Biochemist: The target is a thioredoxin domain-containing protein from Bacillaceae: MVPIQSLDEFYSLISDNDVAVLLVKTNGCSVCDAVEQQLEDGAVEDPEVPAVRIKLEDVPEFSGEYLVFSAPTVLLFIEGKEYWRGSRFVRFDEMNQMISSYKAE

The starting minibinder is: DLRELFEFIEQNEDFREFFEKLIEYLRERLPEDEDRRERALRYFLEEMAEVYEDDPEEFIKLFKRFAKRLKSR

Structure prediction before any mutation:
């Protein structure tokens, strides 16, 4: 997955892409690694939608800026706005349904 | 579960004030359409409630940290 290493890089991503998926993770988190593998294996069904990751060790201010309470957390951004988030048992089916609905408009 | 979280917030004036500021802050991050914003906010609040249910003391620490950041803005 593409690493995002600053808030400015993240702001550029959501400005340049109508739909983007973000994984927030930490080092030493096996559940985070499993979710990252799911994303690498195509959990985001639409191939035009980028999936990126932030490690909180690299961008500690991200959790405060977007109020991320735990890792892993997956967030869906559409037109630069947060439409969906999931943690613990990430419901990719919900996320993909929102992406499909947006693109059908 | 959202009820338990809201009851906690209502019982503590400091958290209630920050919750109002939290909602105002989130408006810039959430969809502008009212129906879509309501759904996005629901997902956010459900995550907060899950964190509170799993470890209320840790939730309070996290929330206080976030509240300090919002206050400093």
């Amino acid at each position: 997955m593409v690493p995002i290493q600053s808030l400015d890089e993240f702001y550029s991503l959501i400005s340049d892409n109508d739909v983007a998926v973000l994984l927030v993770k930490t080092n030493g988190c096996s559940v985070c690694d499993a979710v990252e593998q799911q994303l690498e294996d195509g959990a985001v069904e639409d191939p035009e939608v980028p999936a990126v990751r932030i490690k909180l060790e690299d961008v500690p201010e991200f959790s405060g800026e977007y109020l991320v309470f735990s890792a892993p957390t997956v967030l869906l951004f559409i037109e630069g706005k947060e439409y969906w988030r999931g943690s613990r048992f990430v419901r990719f089916d919900e996320m993909n349904q929102m992406i499909s609905s947006y693109k059908a408009e | 579960d959202l009820r338990e979280l809201f009851e906690f917030i209502e019982q503590n004036e400091d958290f209630r004030e920050f919750f109002e500021k939290l909602i105002e802050y989130l408006r810039e991050r959430l969809p502008e359409d009212e129906d879509r914003r309501e759904r996005a906010l629901r997902y956010f609040l459900e995550e907060m409630a899950e964190v509170y249910e799993d470890d209320p003391e840790e939730f309070i620490k996290l929330f206080k940290r976030f509240a300090k950041r919002l206050k400093s803005r």

Structural biologist: None of these binders has been made or tested; all structures and binding effects are predictions.

Biochemist: The first trial edits the binder with L30R + F66Y. Loop residue L30 touches target E82, while F66, in helix 4, rests on target G64, L67 and F69. What happens?

Structural biologist: Predicted binding is sharply reduced, and no reliable pose emerges. Added polarity may disturb either site, but the effects cannot be separated.

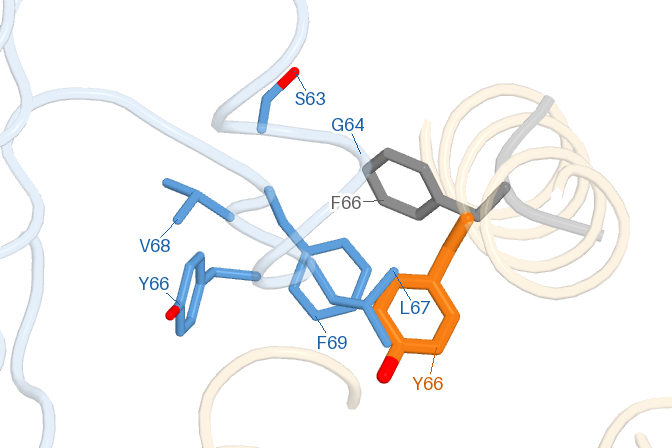
F66Y overlaid on the earlier pose near target G64, L67 and F69, with the old side chain gray, the new one orange and target residues blue. These views use one predicted model apiece and draw its polar contacts as dashes; the text goes by what most predictions agree on, which may be fewer bonds.

Biochemist: What about R29E + M48A? In helix 2, R29 contacts target Y66, salt-bridges to E65 and pairs backbones with E82. In helix 3, M48 touches target F69.

Structural biologist: The pair badly underperforms in silico, with no dependable placement. Glutamate may repel target E65, and alanine probably covers less of F69.

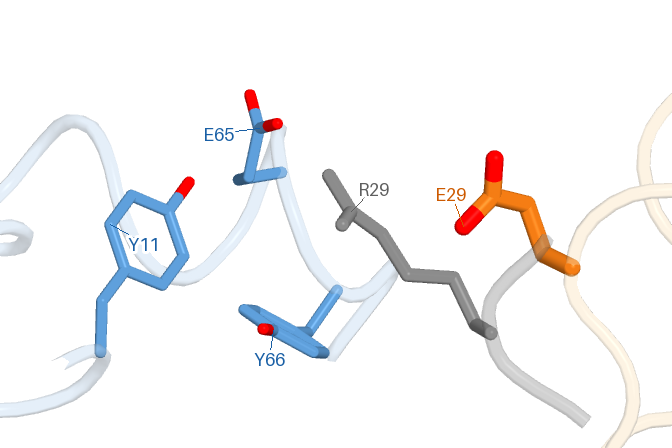
R29E overlaid on the earlier pose beside target E65 and Y66.

Biochemist: And L30M + R36F? R36, in helix 3, lies against target Y83 and salt-bridges to E105.

Structural biologist: This is expected to reduce affinity greatly, and the pose is uncertain. Phenylalanine cannot form that bridge, though the loop edit could also matter.

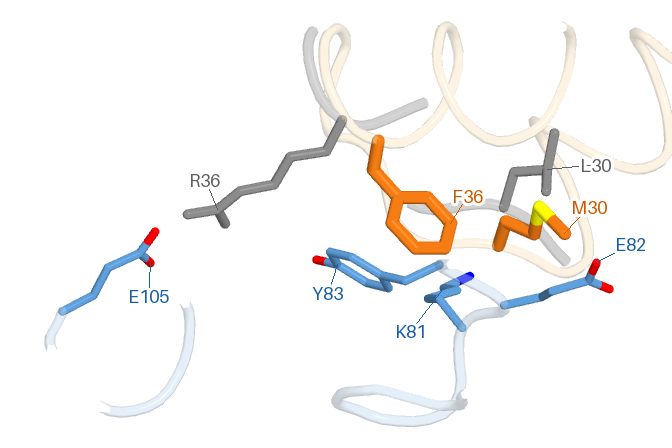
L30M + R36F overlaid on the earlier pose near target E82, Y83 and E105.

Biochemist: A40H + Y43W alters helix 3, where A40 meets target Y83 and Y43 meets target W84 and M98.

Structural biologist: Predicted binding is greatly reduced, without a trustworthy pose. Both side chains grow, so crowding is plausible. The starting design stays.

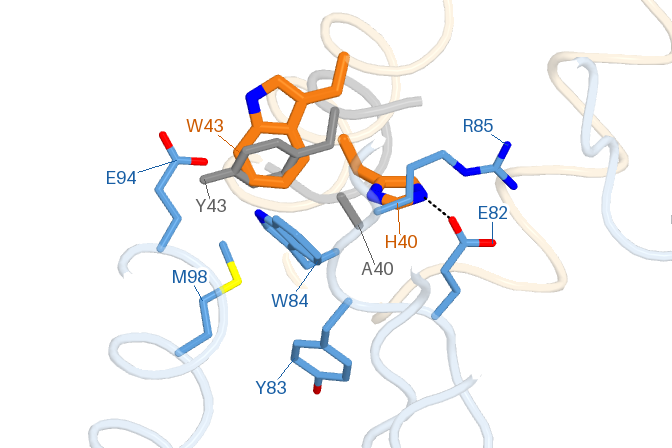
A40H + Y43W near target Y83, W84 and M98.

Biochemist: How does L62Q + F66I fare? L62 only grazes target F69, beside F66 in helix 4.

Structural biologist: It outperforms the start in silico, and both edits carry forward. Q62 still grazes target F69, and I66 touches L67 and F69 but not G64. Binder F59 and F63 now reach target F69, and binder R65 hydrogen-bonds to target S63. The smaller isoleucine may let the helix settle, though neither edit is isolated.

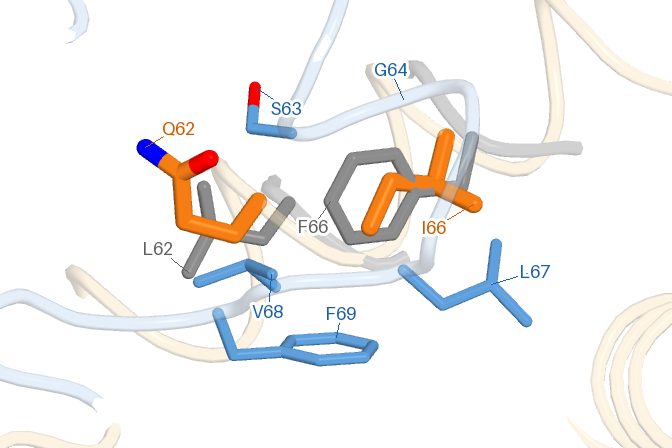
L62Q + F66I near target L67 and F69.

Biochemist: Then D54E + R69Y? D54, in helix 3, salt-bridges to target R88; R69, in helix 4, touches target G64.

Structural biologist: These are expected to enhance affinity, giving the best design so far. E54 keeps the bridge and adds packing against target R88. Y69 spreads over target E61, G64 and E65, hydrogen-bonding to E65, while binder I66 reaches G64. Glutamate's longer reach and a ring lying over glycine could both help.

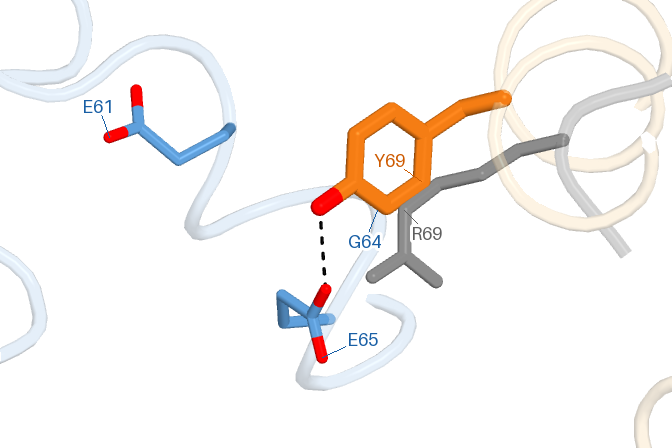
R69Y beside target E61, G64 and E65.

Biochemist: P31M + R36Y involves the loop proline, which touches target K81 and Y83, and the arginine bridging to E105.

Structural biologist: Against the best design so far, predicted binding is heavily reduced, with no convincing pose. Like phenylalanine, tyrosine lacks the positive charge, and losing proline may loosen the loop.

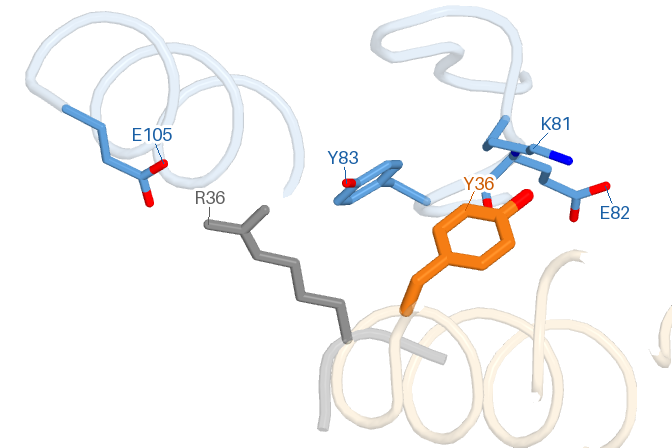
R36Y overlaid on the earlier pose near target Y83 and E105.

Biochemist: What of L22Y + F44M? L22, in helix 2, touches target L67; F44, in helix 3, contacts target L67, F69 and R85.

Structural biologist: That underperforms in silico. Y22 still meets target L67, but M44 trades F69 for E82, and binder Y25 loses its packing on target E65 and L67. Methionine may fill this hydrophobic site less well than a ring, or tyrosine may displace its neighbor.

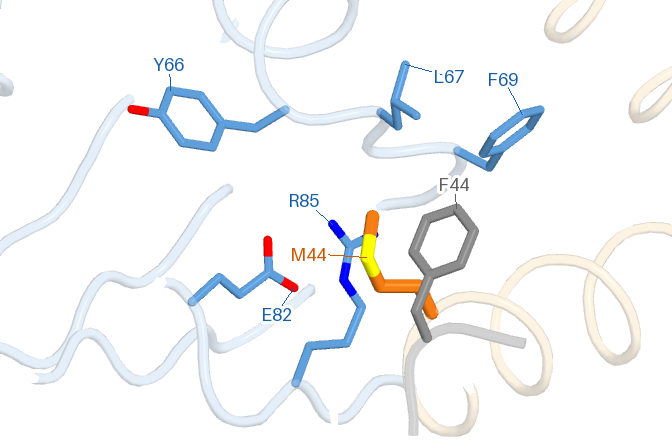
F44M near target L67, F69, E82 and R85.

Biochemist: Consider E47Q + F63D. E47, in helix 3, salt-bridges to target R85 and hydrogen-bonds to S87. F63, in helix 4, leans on target F69.

Structural biologist: The pair is expected to reduce affinity severely. Q47 hydrogen-bonds to target T73 and R85 but lacks the salt bridge, and D63 makes no lasting contact. Losing charge pairing and hydrophobic cover probably outweighs the new bonds.

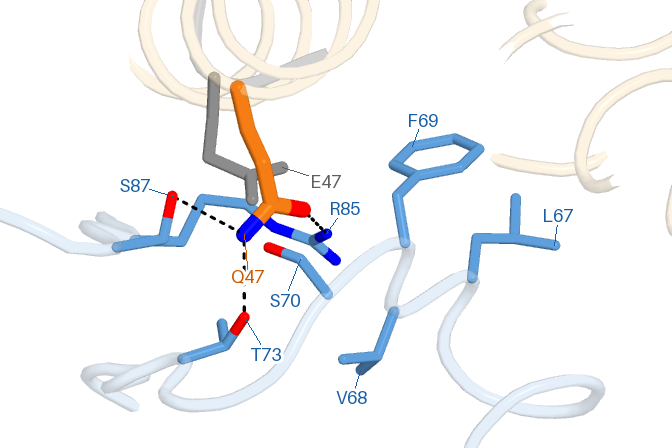
E47Q near target T73, R85 and S87.

Biochemist: And L26Q + L30M? L26, in helix 2, touches target L67, and L30 still meets E82.

Structural biologist: It underperforms in silico by a wide margin. Q26 keeps touching target L67 and hydrogen-bonds to G64's backbone, but M30 loses steady contact. Binder E28 and R29 lose their backbone hydrogen bonds to target K81 and E82, suggesting that this stretch slips from the strand.

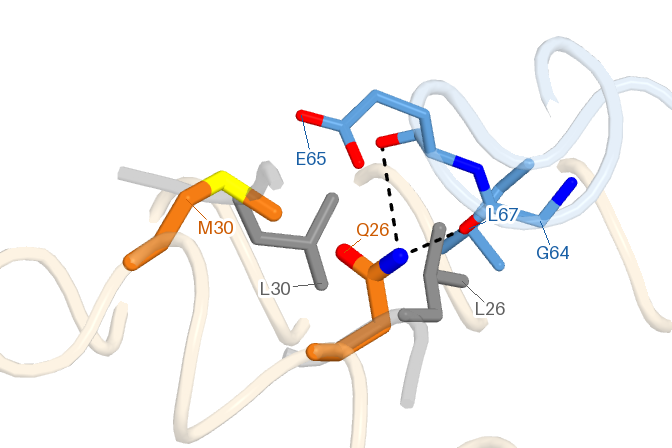
L26Q + L30M near target G64, E65 and L67, with the old binder overlaid on the new pose.

Biochemist: In E32Y + I66N, loop residue E32 only brushes target K81, while I66 covers G64, L67 and F69.

Structural biologist: Predicted binding is much reduced. Y32 packs against target K81 and hydrogen-bonds to it, but N66 retains only L67, and binder Y69 loses target E61. A small polar amide probably suits that hydrophobic patch poorly.

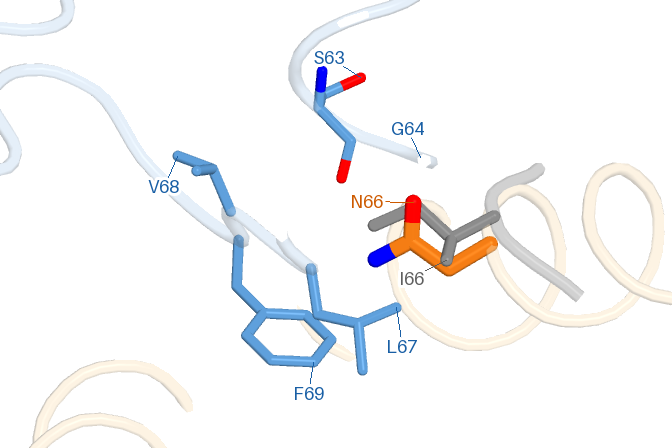
I66N near target G64, L67 and F69.

Biochemist: A40F + E47W replaces the alanine facing target Y83 and the glutamate bridging to R85.

Structural biologist: A large reduction in affinity is expected. F40 spans target E82, Y83 and W84, and W47 touches V68, F69 and R85 while hydrogen-bonding to S87. However, the salt bridge disappears and binder I66 leaves target L67. The extra bulk may disrupt the fit.

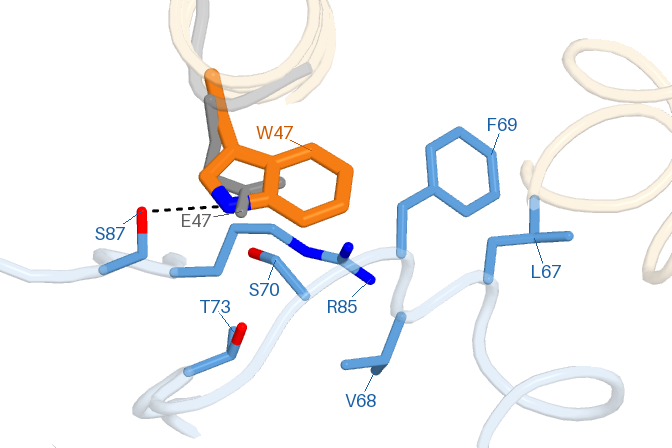
E47W near target V68, F69, R85 and S87.

Biochemist: What does E28D + Y69E do? E28, in helix 2, uses its backbone to hydrogen-bond to target K81; Y69 covers E61, G64 and E65.

Structural biologist: It underperforms in silico. D28 preserves the backbone bond, but E69 just skims target G64. Putting an acid between target glutamates, in place of a ring, seems the likelier cause.

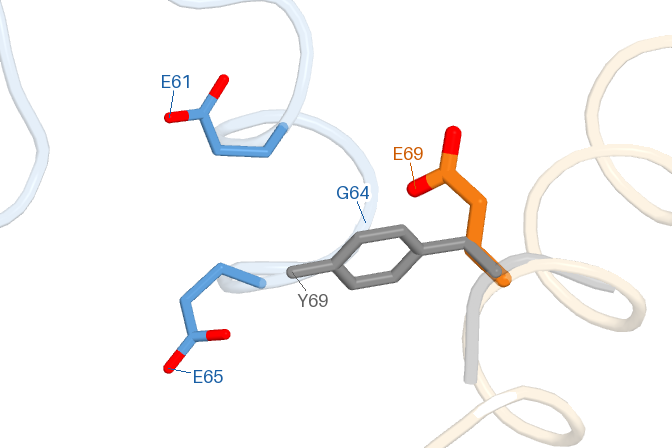
Y69E beside target E61, G64 and E65.

Biochemist: How about L22M + Y25H? Both helix 2 residues touch target L67, and Y25 also contacts and hydrogen-bonds to E65.

Structural biologist: Predicted binding is improved, making this the best design so far. M22 reaches target F69 as well as L67. H25 keeps the packing and hydrogen-bonds to target E65's backbone, while binder E47 switches its hydrogen bond from target S87 to T73. Flexible methionine and a smaller ring may fit better together.

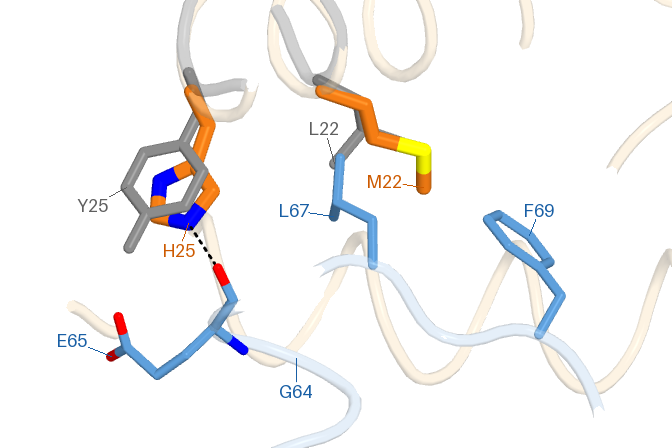
L22M + Y25H near target E65, L67 and F69.

Biochemist: E7R + E20D changes residues in helices 1 and 2 that make no persistent target contact.

Structural biologist: Predicted binding is essentially unchanged, probably because neither replacement engages the target either. The edits are not kept.

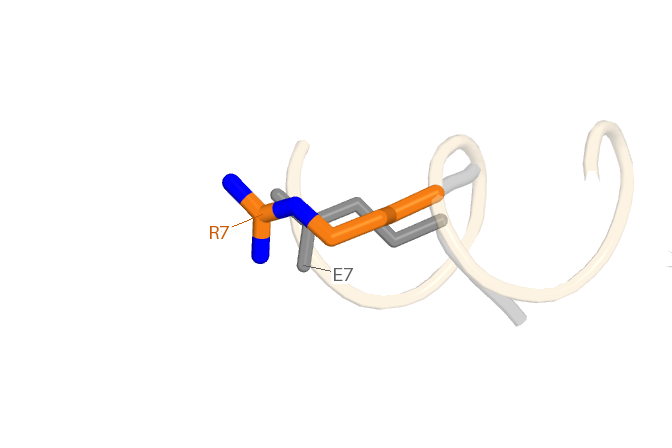
E7R, with no target residue close enough to draw.

Biochemist: And L26Q + E54N, replacing the leucine on target L67 and the glutamate bridging to R88?

Structural biologist: Expected affinity is about the same, so neither is retained. Q26 touches target L67 and hydrogen-bonds to E82; N54 swaps the bridge to R88 for a hydrogen bond. These bonds may compensate. This casts suspicion on L30M in the earlier L26Q pairing, although the surrounding sequence differs.

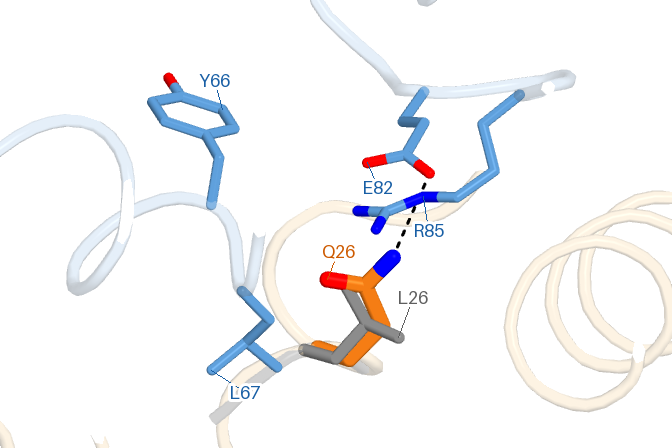
L26Q near target L67, E82 and R85.

Biochemist: Which design is best overall?

Structural biologist: The one carrying L22M + Y25H + D54E + L62Q + F66I + R69Y, which far outperforms the start in silico and has a confidently predicted interface: DLRELFEFIEQNEDFREFFEKMIEHLRERLPEDEDRRERALRYFLEEMAEVYEEDPEEFIKQFKRIAKYLKSR

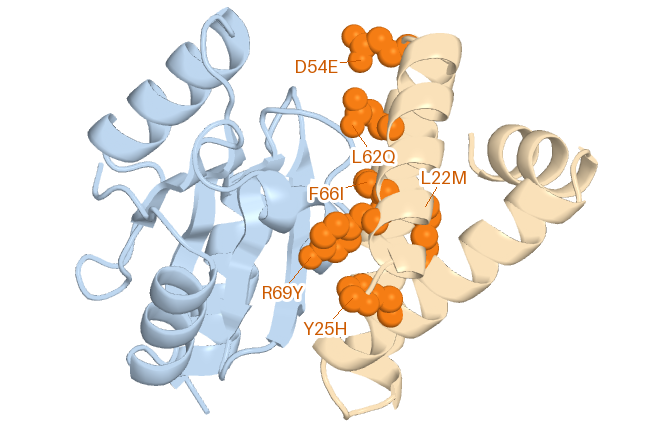
The final complex, with the target pale blue, the binder pale orange and side chains differing from the start as orange spheres.

Biochemist: What does this target want from a binder?

Structural biologist: The predictions favor hydrophobic cover for target L67 and F69, supplied by binder M22, L26, F44, M48, F59, F63 and I66. Around target E65, they favor binder H25, positively charged R29 and aromatic Y69. Along the target's strand, they favor backbone bonds from binder E28 and R29, with L30, P31, small A40 and aromatic Y43 preserved. Binder E47 pairs with target R85, and binder R36 with target E105. Binder E54 meets target R88, though amides at 54 and 26 appear tolerable together.

They disfavor acids at binder 29 and 69, small polar residues at 63 and 66, bulk at 40, and losing the charge at 36 or 47. Because every trial pairs edits, these individual preferences remain inferences.